Q: The target is a tetratricopeptide repeat protein from Mesorhizobium, with this sequence: MNFLDRTLSQAATLFLSAGAARADLNYAAAIKGYETVLSLYGEAGQTSLSPEQADRHSRTLEELGLPYTTVGNVEAAGRAFTALLANLEQRSRQETDASVKRDLAISHIKLANIKMVQGDLPTSFDNYETARSMLQELTTSVYGQGSEGGSDQGAEPDARARPYGPAGAQGQNYRQIFARPSG

The starting design is a 68-residue minibinder: MDDDDDDDDDEDEEELERVLSELKKKDENLAPFLEIVKKLYKKKGKLNKKVFIALIKAYIAVLDLVRR

Co-folded model of the target and the binder:
Amino acid sequence: MNFLDRTLSQAATLFLSAGAARADLNYAAAIKGYETVLSLYGEAGQTSLSPEQADRHSRTLEELGLPYTTVGNVEAAGRAFTALLANLEQRSRQETDASVKRDLAISHIKLANIKMVQGDLPTSFDNYETARSMLQELTTSVYGQGSEGGSDQGAEPDARARPYGPAGAQGQNYRQIFARPSG
Amino acid sequence: MDDDDDDDDDEDEEELERVLSELKKKDENLAPFLEIVKKLYKKKGKLNKKVFIALIKAYIAVLDLVRR
Repeated sequence: MNFLDRTLSQAATLFLSAGAARADLNYAAAIKGYETVLSLYGEAGQTSLSPEQADRHSRTLEELGLPYTTVGNVEAAGRAFTALLANLEQRSRQETDASVKRDLAISHIKLANIKMVQGDLPTSFDNYETARSMLQELTTSVYGQGSEGGSDQGAEPDARARPYGPAGAQGQNYRQIFARPSG
Repeated sequence: MDDDDDDDDDEDEEELERVLSELKKKDENLAPFLEIVKKLYKKKGKLNKKVFIALIKAYIAVLDLVRR
């Protein structure tokens, strides 16, 4: 195993431990771990990444958002989501998996939320509109020919439904970027 | 002095409160935070309430799409 393979294998291990810290609400440790993961991707440079390695890079950027906002570093959260957006745009050109395109749309929502908090309302609105257009297109490409417009008229088997999974953890994370830190 | 300075701003303030209340039903953590942001920007005289209202409505619409 060469240096780059060992570096990215180390990043995978650290990603898991940073995720455990995040799940335990230890946001300082989570930030440190995830930032180290990003540094290891920087050391790996511009080599081609496997889909799993590219996904871990994207998820690291995404998972930093809640810890950064919880500790009050809205600027760092914004930079992470901007990098996530660029990263997912590149991946969406190479990967045909609809989950990457859905994650890209969600990254626009996360950035829009940060820009709204910062008072950059035009940028926030543009990102919400982009996300709306992308999510609408994804719905149309999967169901659009058979079920249009009246989606509230479809089966409402539950009001709390997750009808089709965008990555559920990703959706939860963007909603929690404004959660109050606990004392 | 109250900073609801212009006439139409009172109606916009009431509408902003309504859309923040609607947002709270869909995202219970974001709406209270945005009320704080609204107050800070209003105090500084920089709040464009009509744009802020349109923005919150856009987010609510996107939330419905994500849940599908």

How does it sit on the target?

A: All structures and binding effects described here are computed predictions, not laboratory measurements. The binder's third helix supplies most of the interface. Its L55 nestles among target M116, L121, S124, F125 and Y128, while V51 and F52 meet target L121. Binder A58, Y59 and V62 gather around target Y128, and L65 reaches target R132 and L135.

From the second helix, L30, F33 and L34 touch target F178, V117 and M116 respectively, and Y41 hydrogen-bonds to the backbone of target G119.

Q: What does V66L do in the binder's third helix?

A: The modelled interaction stays about the same, so the starting design remains the current lead. Valine only grazes target I109, L135 and Y174. Leucine rests more fully against I109 and L135, but the binder shifts and its F52 leaves target L121. The gain and loss may cancel.

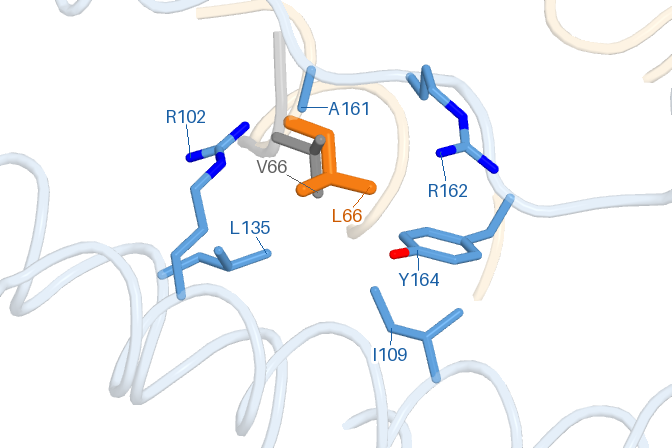
V66L near target R102, I109 and L135, with the old side chain in gray, the new one in orange and target residues in blue. In every panel, a dashed line is a polar contact in that particular model; only those that persist from model to model count as bonds in the text.

Q: What about F52P, earlier in that helix?

A: That swap is expected to hurt. Phenylalanine lies against target L121, whereas the proline design cannot be placed reliably. Proline removes the aromatic ring and lacks the backbone hydrogen used in helical hydrogen bonds, so either loss could matter.

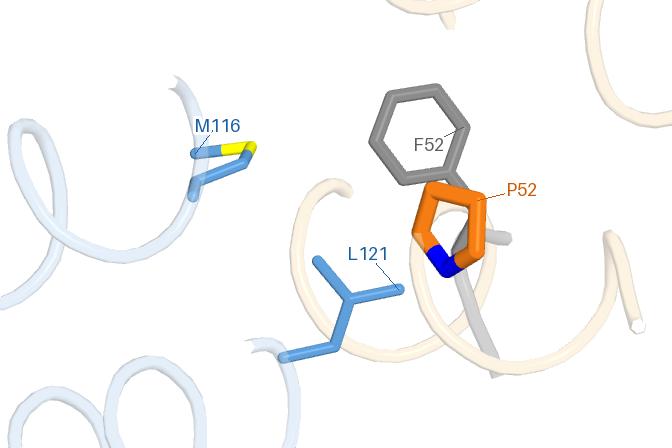
F52P laid onto the earlier pose, beside target M116 and L121.

Q: How does A61G fare?

A: It makes little predicted difference and is not kept. Alanine, in the third helix, just brushes target R132, and glycine has no lasting contact. The pose moves and binder F52 loses target L121, but the alanine methyl group seems to contribute little.

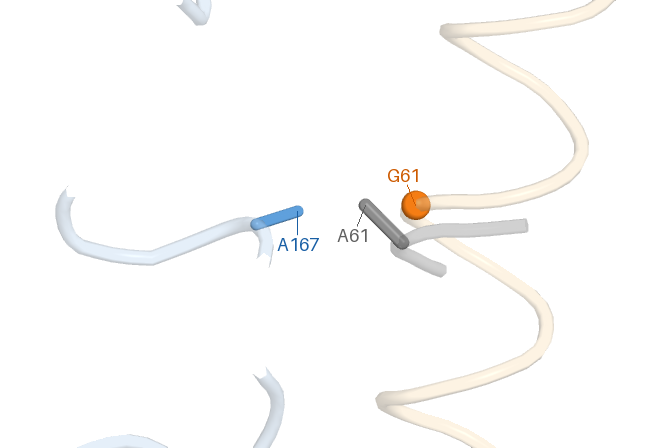
A61G with target A167.

Q: And V62E, in the same helix?

A: The modelled interaction gets weaker. Valine sits among target I109, Y128 and R132, and with glutamate the binder's placement becomes uncertain. A nearby arginine might seem to invite a negative charge, but burying that charge beside isoleucine and an aromatic ring probably costs more than it returns.

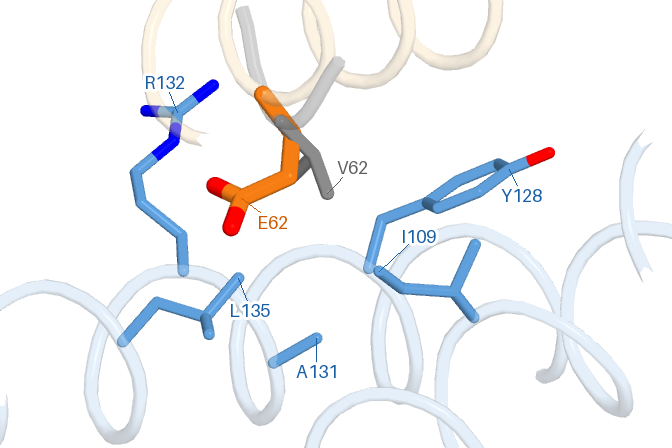
V62E laid onto the earlier pose, among target I109, Y128, R132 and L135.

Q: What happens with L30F, in the second helix?

A: This swap is expected to help, and the design becomes the current lead. Leucine touches target F178, while phenylalanine settles against target N113 and M116 in a shifted pose. Binder V66 also gains target L135, though F52 loses target L121. The broad ring plausibly suits methionine's flexible, sulfur-containing side chain, and the repositioning may contribute too.

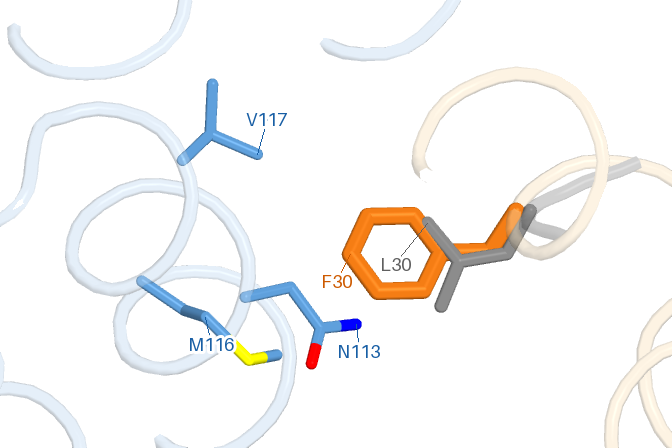
L30F beside target N113, M116 and V117.

Q: With F30 carried forward, what does Y59M do?

A: It weakens the modelled interaction. Tyrosine, on the third helix, contacts target I109 and Y128; methionine keeps Y128 but trades I109 for M116. As the binder moves, its F30 loses target M116 and its V66 loses target L135. The rigid ring may hold an alignment that a flexible chain cannot.

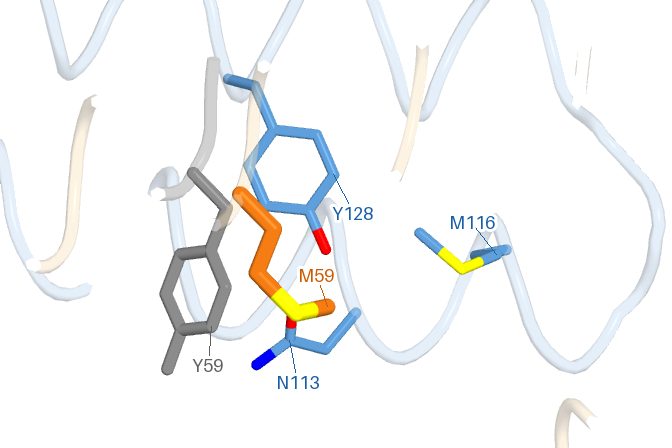
Y59M with target N113, M116 and Y128.

Q: What about A58G, next door?

A: Glycine here is expected to hurt. Alanine's methyl group rests on target Y128, and without it the position has no stable contact and the pose shifts. Glycine also favors helices less than alanine does, which may add to the cost.

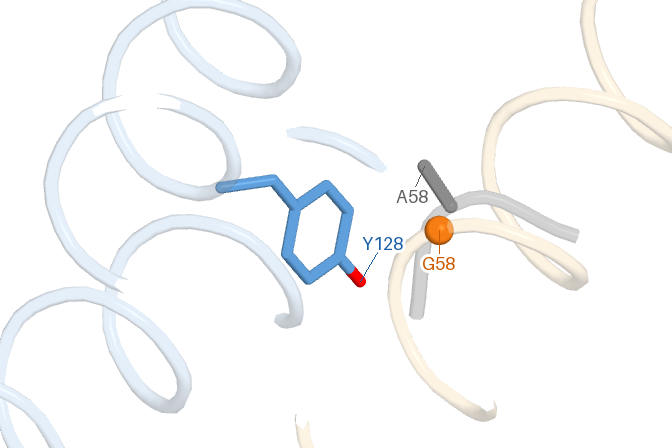
A58G beside target Y128.

Q: How does V51P compare with the current lead?

A: The predicted interaction is essentially unchanged, so valine stays. Valine meets target L121, while proline meets target F178, and binder V66 slips off target L135. This position lies early in the third helix, where proline is often easier to accommodate, which may explain the tolerance.

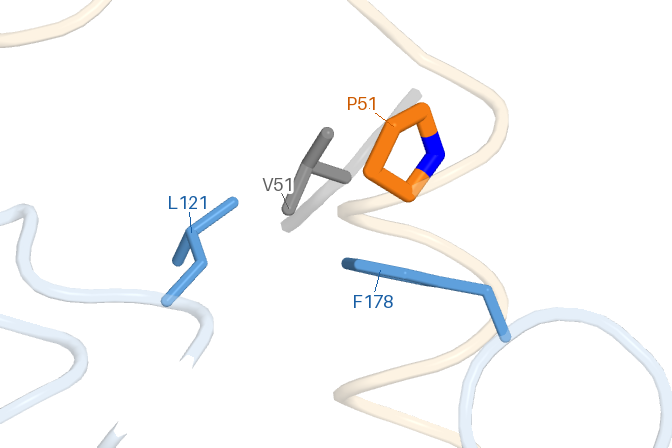
V51P with target L121 and F178.

Q: What does F30T do?

A: The modelled interaction becomes weaker. Phenylalanine covers target N113 and M116, but threonine finds no consistent partner in the altered pose. Its short, partly polar side chain probably cannot span the gap to that surface.

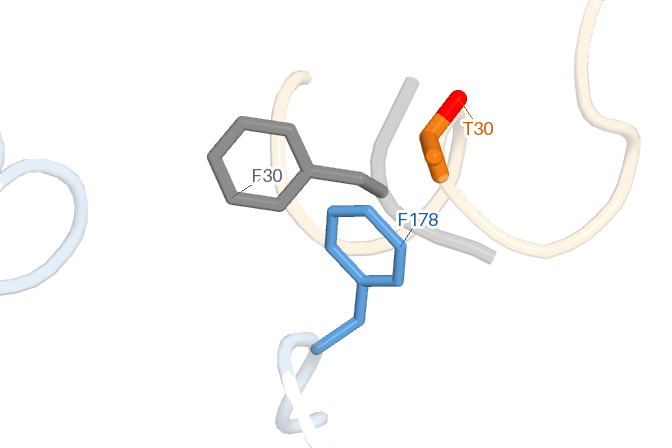
F30T with target F178.

Q: And V66F?

A: It is expected to hurt a great deal. In the current lead, valine touches target L135 and its backbone hydrogen-bonds to target R102. With phenylalanine, no dependable arrangement emerges. The ring may fit this spot poorly, but there are no trustworthy new contacts to show why.

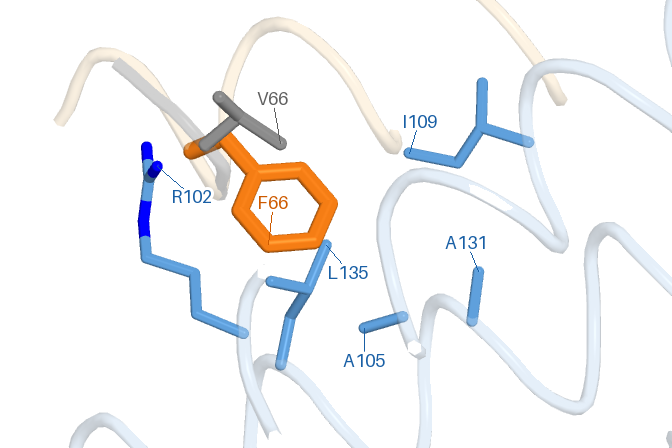
V66F laid onto the earlier pose, near target R102, I109 and L135.

Q: What about V66W at the same position?

A: Tryptophan weakens the modelled interaction. It keeps the backbone bond to target R102 and exchanges target L135 for I106 and I109. In the shifted pose, binder F33 gains target N113 and binder L40 gains target V117, so the contacts do not readily explain the decline. Nor does bulk alone, since the smaller phenylalanine fares worse.

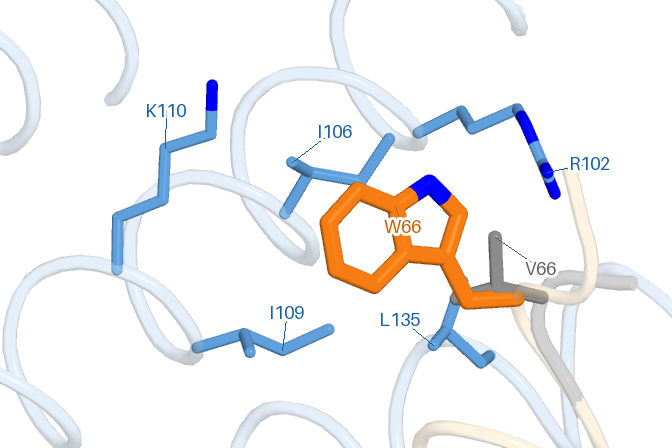
V66W among target R102, I106, I109 and L135.

Q: How does the F30V design do?

A: Valine is expected to hurt. The ring's contacts with target N113 and M116 disappear with nothing steady in their place, and binder V66 moves off target L135. Valine resembles threonine in shape but is nonpolar, so their shared result suggests that this position needs reach as well as hydrophobicity.

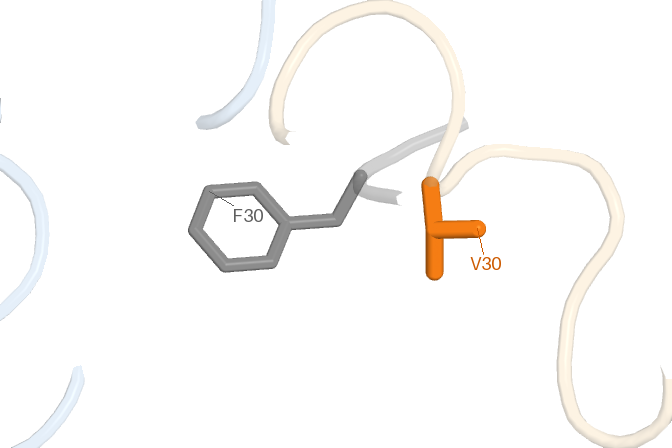
F30V, with no target residue close enough to be drawn.

Q: What comes of L55I, in the third helix?

A: A weaker modelled interaction. Leucine contacts target M116, L121, S124, F125 and Y128. Isoleucine retains all but S124, while the pose shifts and binder V66 loses target L135. The side chains are the same size, but isoleucine branches closer to the backbone, so this pocket appears sensitive to shape.

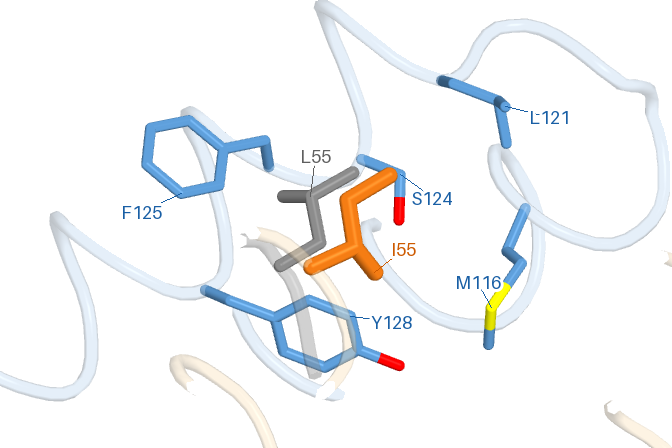
L55I among target M116, L121, S124, F125 and Y128.

Q: And L55Q?

A: The modelled interaction gets much weaker. Where leucine fills the largely nonpolar pocket between target M116, L121, F125 and Y128, glutamine leaves the binder without a convincing placement. Its amide would probably have to shed water with few hydrogen-bond partners to compensate.

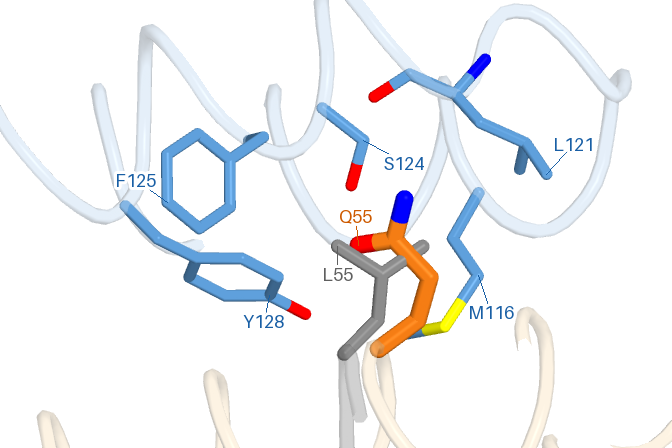
L55Q laid onto the earlier pose, with target M116, L121, S124, F125 and Y128.

Q: What does Y59L do?

A: This swap is expected to hurt. Leucine keeps tyrosine's contact with target Y128 but misses target I109. Binder F30 comes away from target N113 and M116, and binder V66 from target L135. As with methionine, a nonpolar substitute seems unable to position the helices as tyrosine does.

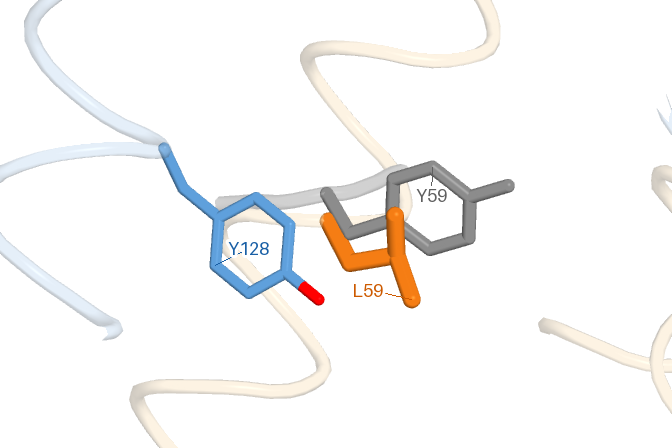
Y59L beside target Y128.

Q: What about V37T, in the second helix?

A: The modelled interaction gets stronger, making L30F+V37T the current lead. Valine presses against target V117, whereas threonine only skims target M116 and V117 after the pose adjusts. Lighter contact does not explain the gain. A hydroxyl group might suit a partly exposed position, but that is conjecture.

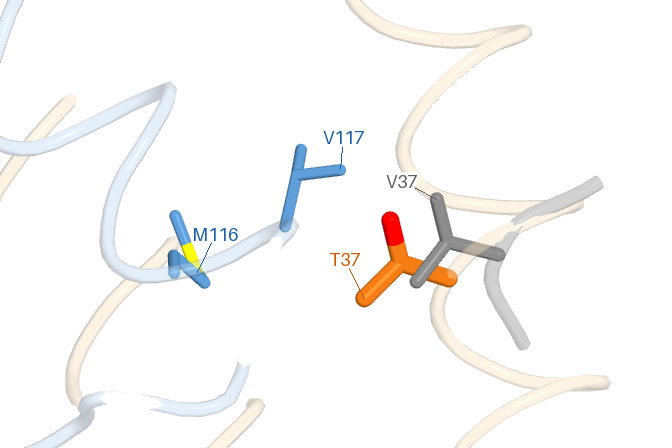
V37T next to target M116 and V117.

Q: On that background, how does A58M fare?

A: It is expected to help, and it joins the current lead. Alanine reaches only target Y128, while methionine extends across target F125, Y128 and E129, with a shift in pose. A long, flexible side chain probably molds well to those aromatic rings. That fits the glycine result, where trimming this position removes its contact.

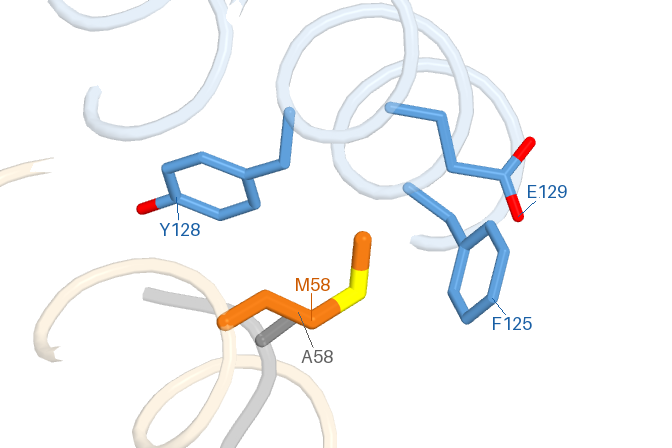
A58M against target F125, Y128 and E129.

Q: What does V62I do?

A: The modelled interaction holds about level, so the current lead stands. Valine contacts target I109 and R132, and isoleucine adds target Y128. As the pose shifts, binder L34 gains target V117, binder T37 hydrogen-bonds to that residue's backbone, and binder Y41 leans on target Q118. The added contacts bring no clear predicted benefit, for reasons they do not reveal.

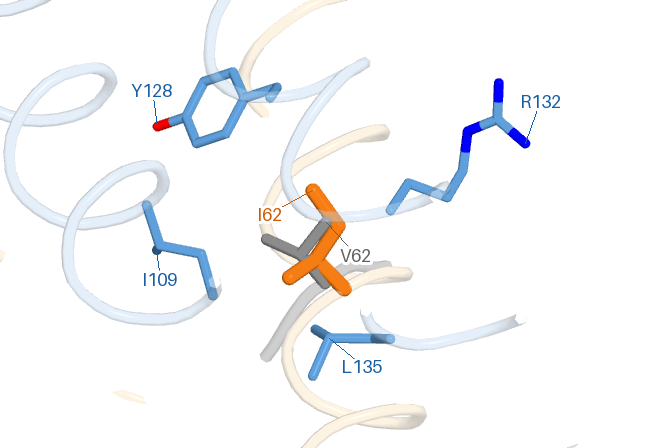
V62I among target I109, Y128, R132 and L135.

Q: Which design comes out best overall?

A: L30F+V37T+A58M, whose modelled interaction is much stronger than the starting design's and whose interface is confidently predicted. Its sequence is: MDDDDDDDDDEDEEELERVLSELKKKDENFAPFLEITKKLYKKKGKLNKKVFIALIKMYIAVLDLVRR

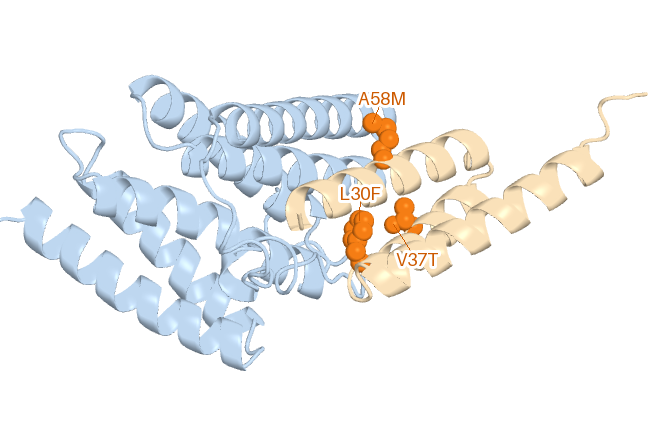
The whole final complex, with the target in pale blue, the binder in pale orange and the side chains of L30F+V37T+A58M as orange spheres.

Q: What does this target want from a binder?

A: The predictions favor well-fitted, mostly nonpolar side chains across target I109, M116, L121, F125 and Y128. On the binder's third helix, that means leucine in the pocket at 55, methionine's reach at 58, tyrosine's ring at 59, and valine or isoleucine at 62. Binder L65 and V66 extend the interface to target L135, with the V66 backbone bonding to target R102.

On the second helix, they favor phenylalanine at 30 against target N113, M116 and V117, and threonine at 37 beside V117. Binder Y41 adds hydrogen bonds to the backbone of target Q118 and G119, though no swap tests its importance.

They argue most strongly against glutamine at binder position 55 and phenylalanine at 66. They also disfavor short side chains at 30, proline at 52, isoleucine at 55, glycine at 58, methionine or leucine at 59, glutamate at 62 and tryptophan at 66.